# A helical minibinder against a nuclear transport factor 2 family protein

The target was a nuclear transport factor 2 family protein from Streptomycetaceae, possibly a single domain of a longer chain. Its site combined a helical stretch, acidic at one end and hydrophobic at the other, with neighboring loops and the C-terminus.

Target sequence: MQHPDARTVVTDYVTLIAAGEREAAIALFAEDATWSYPGDLALSRTWRGKQEIFGDFLGQIGVLFAADGLPVITLTHVLADGPQAVAEWTTVGTAANGTAYENHCLGVFTVTDGLITAVREYLDTDHVARTLLA

Starting sequence of the 84-residue minibinder: SDEELKEIKREFAKLFREFLDEMRKVDDPDLAEEAQEEQRYIVKEFNKLFAIALANGDPDLIEALRELVEAFRELVRALREASQ

This is the structural model for those sequences.
Amino acid sequence: MQHPDARTVVTDYVTLIAAGEREAAIALFAEDATWSYPGDLALSRTWRGKQEIFGDFLGQIGVLFAADGLPVITLTHVLADGPQAVAEWTTVGTAANGTAYENHCLGVFTVTDGLITAVREYLDTDHVARTLLA
Amino acid sequence: SDEELKEIKREFAKLFREFLDEMRKVDDPDLAEEAQEEQRYIVKEFNKLFAIALANGDPDLIEALRELVEAFRELVRALREASQ
Repeated sequence: MQHPDARTVVTDYVTLIAAGEREAAIALFAEDATWSYPGDLALSRTWRGKQEIFGDFLGQIGVLFAADGLPVITLTHVLADGPQAVAEWTTVGTAANGTAYENHCLGVFTVTDGLITAVREYLDTDHVARTLLA
Repeated sequence: SDEELKEIKREFAKLFREFLDEMRKVDDPDLAEEAQEEQRYIVKEFNKLFAIALANGDPDLIEALRELVEAFRELVRALREASQ
């Protein structure tokens, strides 16, 4: 039995998120997947399982953005090696406090049997602290 | 008004950040679950009513949004007190 490789799964994930296809994007994750957010911020923890990742973390992050500045995500690069893929993307929007937000983000994704099982995210945490979390 | 809604959104976002900070300090899993459930309800209702208020500016919706902000403030205060 063949599963899509890590490059394909991760490219699909970021593309679906960027297009607003939430349910299709969520379906690419294993039920017990983890997402580690970088740094020492209010958001900085390992979110465990689909409920936390998509219900408590990613599903609520729009609260930190202005209604007329919701984030636009653009996939910019993907590298892969076996079960891991690295995706780079930009996130551009307006923080709820009116400050311009633009971050260049990277995620190290682990894919098993065609599903994402772990994400380690990296980005400019100082910018997040000074905009989204200020 | 549009300015009222922007101010309400800013305060709600600030409380969301404070909630996340306080939840990092919670050691009691029952308290954490109760607080998370309450926070999910507040955010869900806020997002729903905020979208409607953006469309029409109804003063009753603005008051309801302010009540949700206060409920969130009380939740954050309760968590803060529990960690002292």

At the outset, the binder's helix 1 laid F12 and F16 against target V63 and reached target D40 with R24. Helix 2 met target D56 through R40 and target Q60 through Q39 and V43. All structures here were predicted, and every change in binding was scored by a computational model rather than measured. Each mutant was made from, and compared with, the best design so far, called the template.

## The target helix and its flanking loops

The helix 1 mutant K6L/K9H was far inferior by the score. Binder K6 had lacked a steady partner, and leucine only grazed target A67 and D68. Histidine settled against target V63 and A66, where K9 had made glancing contacts, but binder R10, L20 and R24 lost interactions with target N97, A42 and L41, respectively. Neither substitution could be blamed alone, and the starting design remained the template.

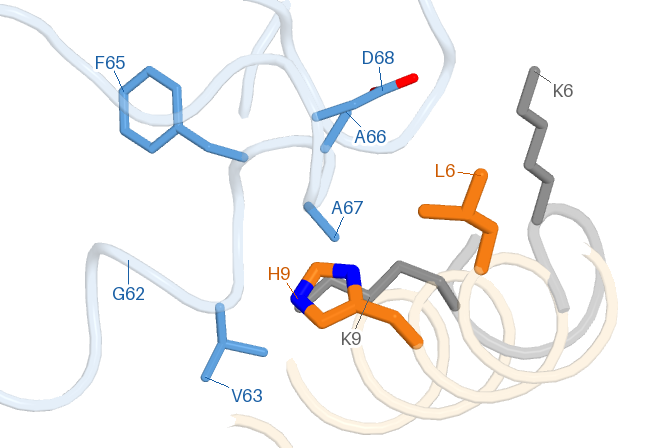
Binder substitutions K6L and K9H beside target V63, A66, A67 and D68, with old side chains gray, new ones orange and target residues blue. Each close-up shows one of several predicted models, with close polar atoms joined by dashes; some don't hold up in repeat predictions, and the text doesn't count them.

Q36E/V43L, on helix 2, was superior by the score and became the template. Binder V43 had touched only target Q60, whereas the longer leucine also reached G59 and V63. Binder Q36 had rested on target D56, while glutamate found no steady partner. On helix 1, K6 gained a salt bridge to target D68 and K9 a hydrogen bond to the target G62 backbone, although the losses included R24's bridge to target D40. Leucine's broader packing may have helped, but the substitutions were not tested apart.

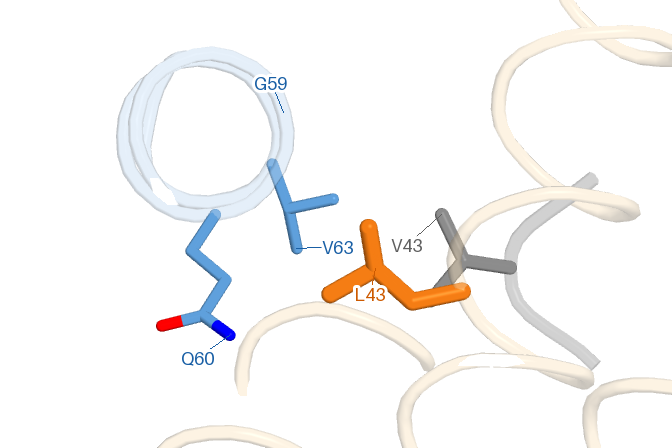
Binder V43L with target G59, Q60 and V63.

With K9Y/R24S on helix 1, the design was far inferior and was discarded. Binder K9 had hydrogen-bonded to the backbone of target G62 and F65, and R24 to that of target D40. The mutant could not be placed reliably on the target, so any crowding by tyrosine or loss of reach by serine remained conjecture.

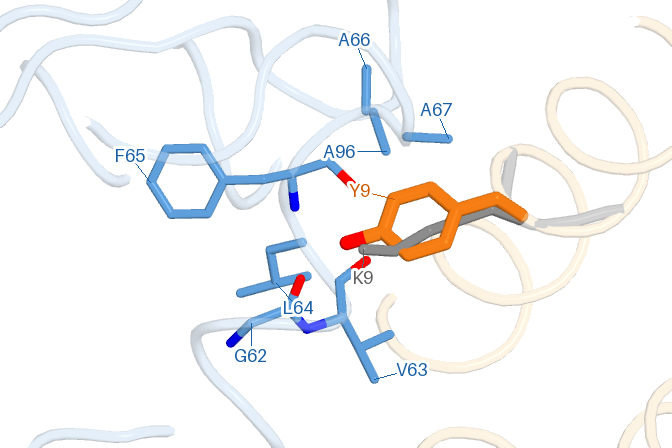
Binder K9Y, laid onto the earlier design's pose, near target G62, V63, F65 and A67.

K6M, early in helix 1, also scored far inferior to the template. Methionine lay against target A67 and D68 but could not reproduce lysine's salt bridge to D68, and binder K9 lost its hold on target G62 and A67. Since the side chains are similar in length, the missing positive charge was the likeliest cause. Lysine stayed.

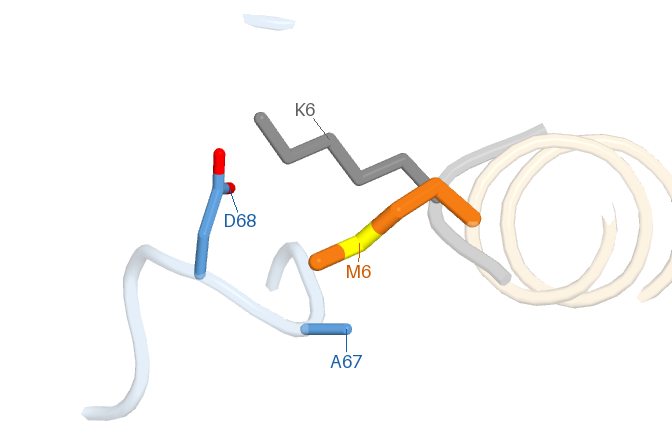
Binder K6M next to target A67 and D68.

## Around target V63 and L64

F16L, in the middle of helix 1, proved superior by the score and was carried forward. Leucine met target Q60, V63 and L64, just as phenylalanine had. Farther along, binder R24 recovered its salt bridge to target D40 and leaned on target L41 and A42. The smaller side chain perhaps let the helix seat more comfortably.

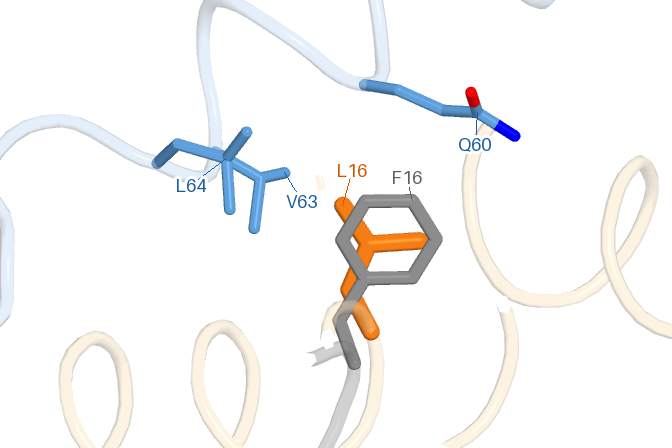
Binder F16L facing target Q60, V63 and L64.

At the same position, L16I was far inferior, so leucine remained. Isoleucine kept target Q60 and L64 but lost V63. On helix 2, N47 lost a hydrogen bond to the target G59 backbone, and E36 came close to the like-charged target E52. These isomers differ in where they branch, which suggested that shape mattered here beyond hydrophobicity.

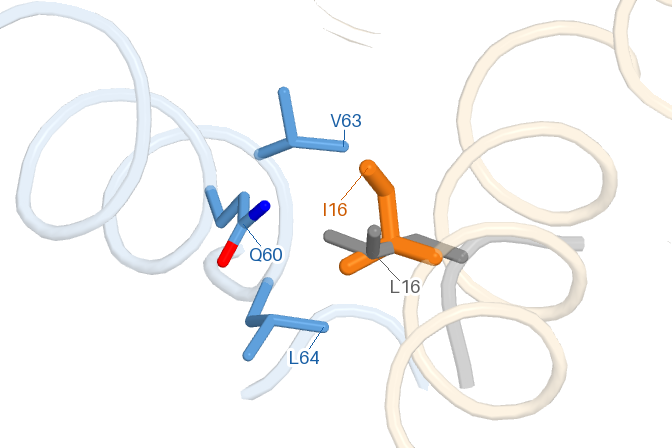
Binder L16I among target Q60, V63 and L64.

The score rated K9H/R24Q superior, and this helix 1 pair entered the template. Histidine kept lysine's hydrogen bond to the target F65 backbone, exchanged the one to G62 for one to V63, and added contact with A66. Glutamine gave up arginine's salt bridge to target D40 and its contact with L41, but still bonded to the D40 backbone and touched A42. The gain could not be assigned to either alone. It did show that histidine, earlier discarded alongside K6L, was acceptable in another setting.

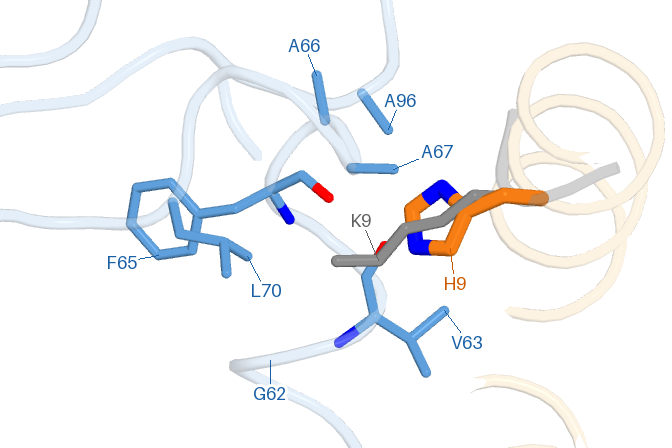
Binder K9H alongside target G62, V63, F65, A66 and A67.

## The loop at target R45

E36P gave a far inferior score and was dropped. In the template, binder E36 had by then formed a salt bridge to target R45, whereas proline had no lasting contact. Binder H9 also lost its packing against target V63, and Q24 its bond to target D40. Proline lacks a backbone amide hydrogen, so it may have distorted helix 2 as well as removing the charge.

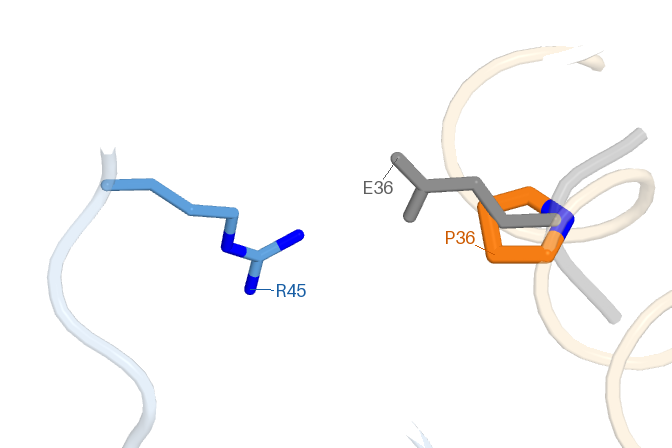
Binder E36P and target R45.

## Helix 1 against target residues 60 to 68

H9Y was far inferior by the score, and histidine was retained. Tyrosine preserved histidine's contacts and even added a hydrogen bond to the target G62 backbone, so its own contacts did not explain the result. However, binder K6 no longer lay against target D68, nor binder A13 against target V63. The larger ring may have displaced its neighbors on the helix.

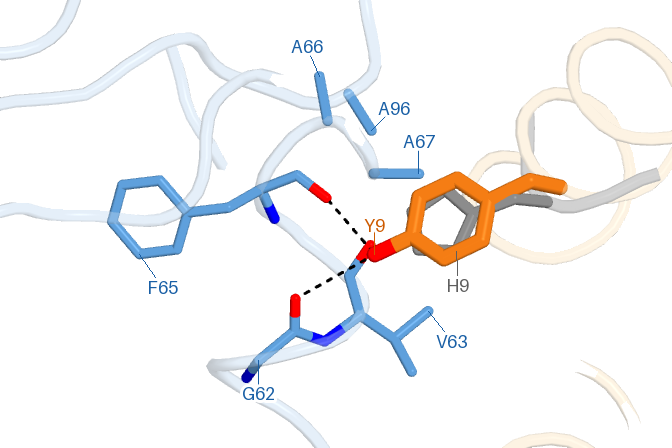
Binder H9Y by target G62, V63, F65, A66 and A67.

The reversion L16F came out far inferior, leaving the template unchanged. Both side chains again contacted target Q60, V63 and L64, but with phenylalanine, binder H9 lost packing against target V63 and A67, and binder A13 parted from V63. The preference for leucine thus held in both directions, plausibly because the ring kept nearby residues from closing onto the target.

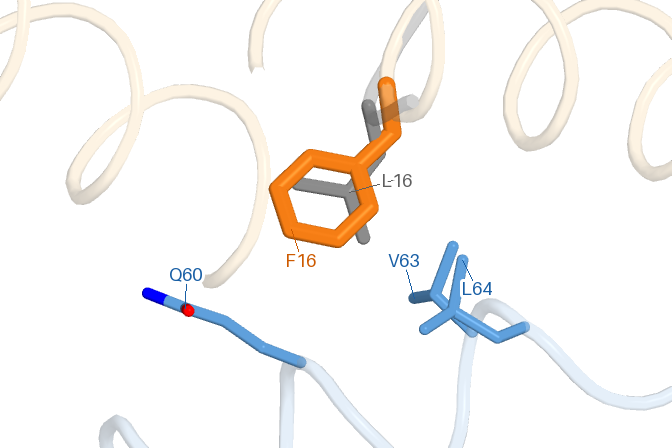
Binder L16F opposite target Q60, V63 and L64.

A13L, a turn away on helix 1, was far inferior to the template and was not kept. Alanine had sat directly against target V63, and with leucine the model found no dependable arrangement of the complex. Lack of room was a reasonable inference, though there were no new contacts to confirm it.

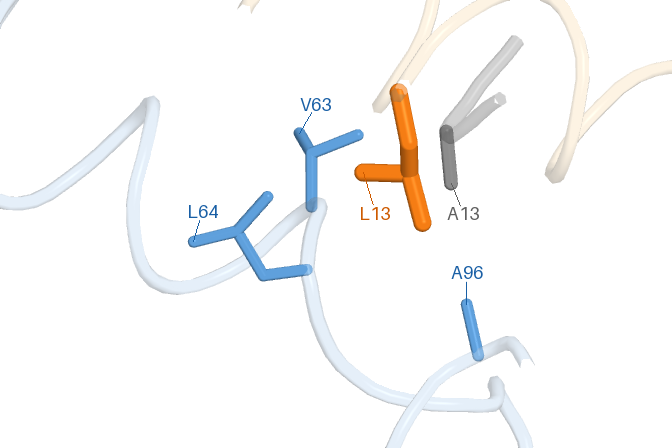
Binder A13L near target V63, L64 and A96.

## Along the target helix from E52 to V63

R40K, on helix 2, was superior by the score and supplied the next template. Arginine had rested against target D56 and formed a salt bridge with it. Lysine did the same while also bridging to target E52. Those acids lie about a helical turn apart, and lysine's compact charged tip probably fitted well between them.

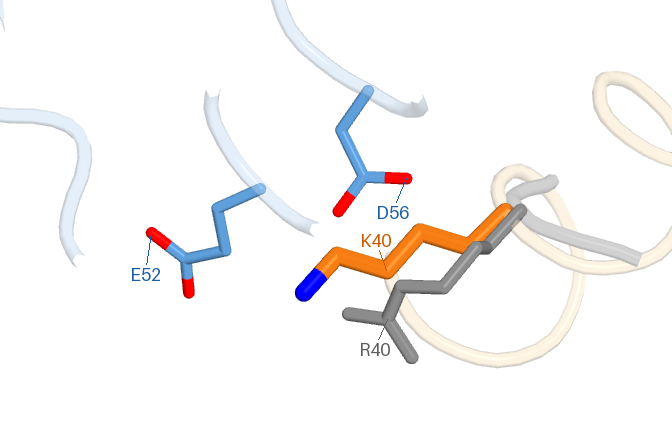
Binder R40K with target E52 and D56.

Spanning both binder helices, H9D/L43F scored far inferior and was set aside. Binder H9 had nestled against target V63, A66 and A67, and binder L43 against target G59 and Q60, but the mutant's placement was too uncertain to read. Aspartate cannot normally donate a hydrogen bond to a backbone carbonyl, and phenylalanine needs more room than leucine, so either could have contributed.

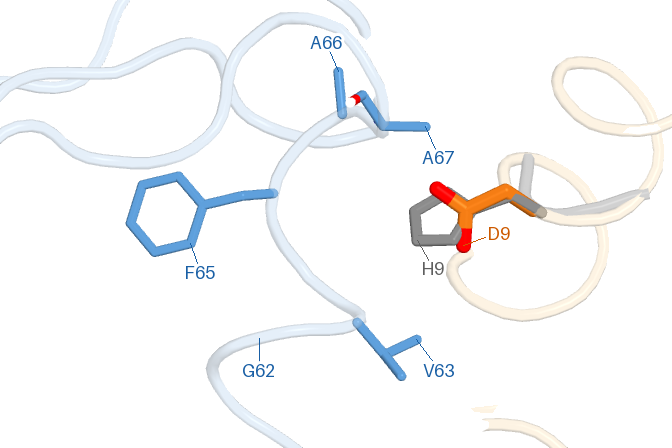
Binder H9D, superposed on the earlier design's pose, with target V63, F65, A66 and A67.

K40Y/L43Y, on adjacent turns of helix 2, was likewise far inferior, and the template stood. It removed the charge that paired with target E52 and D56 and put a large ring where leucine had met target G59 and Q60. No trustworthy complex emerged, so the effects of charge and bulk could not be separated.

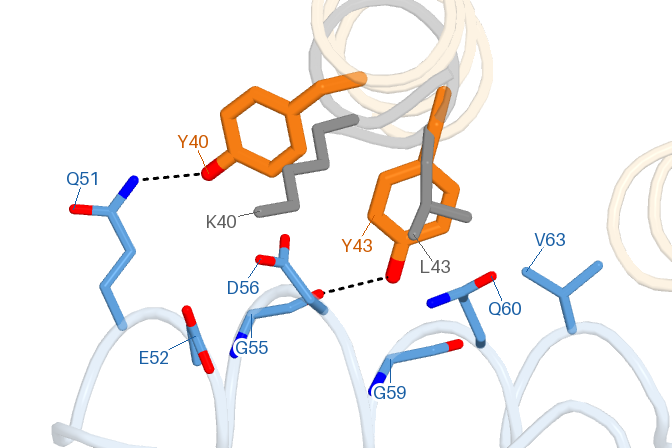
Binder K40Y and L43Y beside target E52, D56, G59 and Q60.

## Other positions on helix 1

F19Y was about level with the template by the score and was not adopted. Neither ring at binder position 19 made steady contact with the target, which probably explained why the added hydroxyl mattered so little. Binder H9 regained a hydrogen bond to the target F65 backbone, without evident benefit.

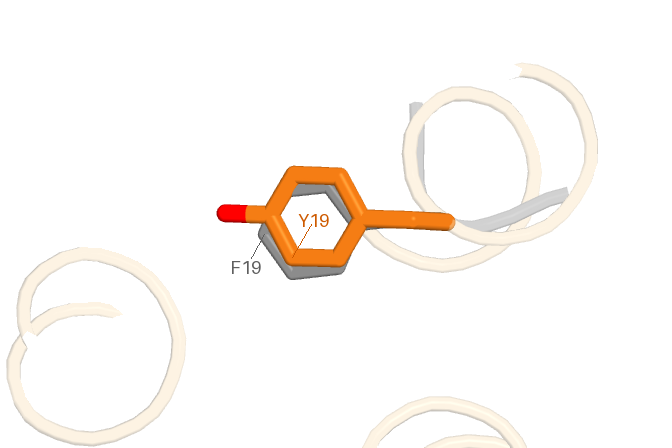
Binder F19Y, with no target residue near enough to be drawn.

R10K left the score essentially unchanged, and arginine stayed. Both side chains merely brushed target A96, so this charge-preserving substitution presumably had little to disturb.

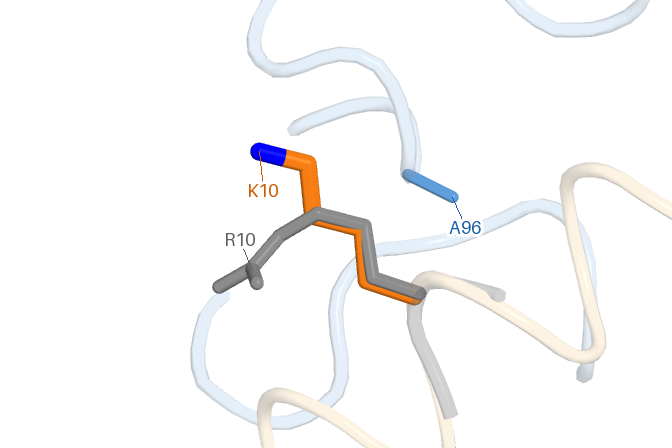
Binder R10K near target A96.

## What the target wanted from a binder

The best design was the template established by R40K, carrying K9H/F16L/R24Q/Q36E/R40K/V43L. It was far superior to the start by the score, and its interface was predicted with confidence.

Final sequence: SDEELKEIHREFAKLLREFLDEMQKVDDPDLAEEAEEEQKYILKEFNKLFAIALANGDPDLIEALRELVEAFRELVRALREASQ

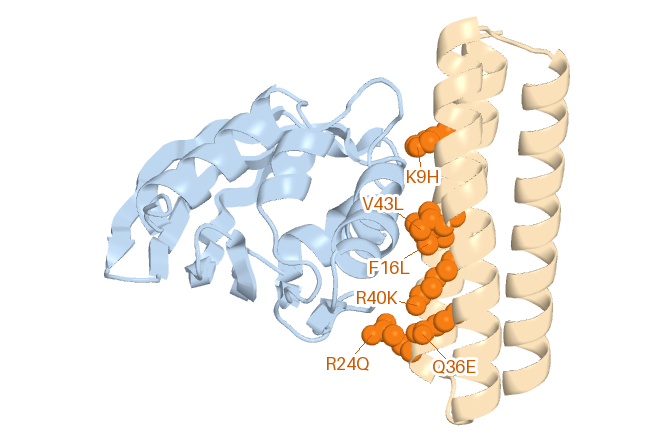
The whole final complex, with the target pale blue, the binder pale orange and the side chains that differ from the start as orange spheres.

The predictions favored a close fit of modest side chains around target V63 and L64. On the binder, that meant alanine at 13, leucine rather than phenylalanine or isoleucine at 16, and histidine at 9, which combined packing with a hydrogen bond to the target backbone. Leucine at 43 covered target G59 and Q60, and glutamine at 24 reached the target D40 backbone, though neither was tested alone. Binder F12, R17, L20, Q39, N47 and F50 also lined the interface but were never varied.

Around that center, the predictions favored complementary charges: lysine at binder position 6 for target D68, lysine at 40 for target E52 and D56, and, less certainly, glutamate at 36 for target R45. Positions 10 and 19 tolerated conservative substitutions. For predicted binding, the things to avoid were uncharged replacements for those lysines, proline within helix 2, and extra bulk at 9, 13 or 16, even when the larger residue kept its own contacts.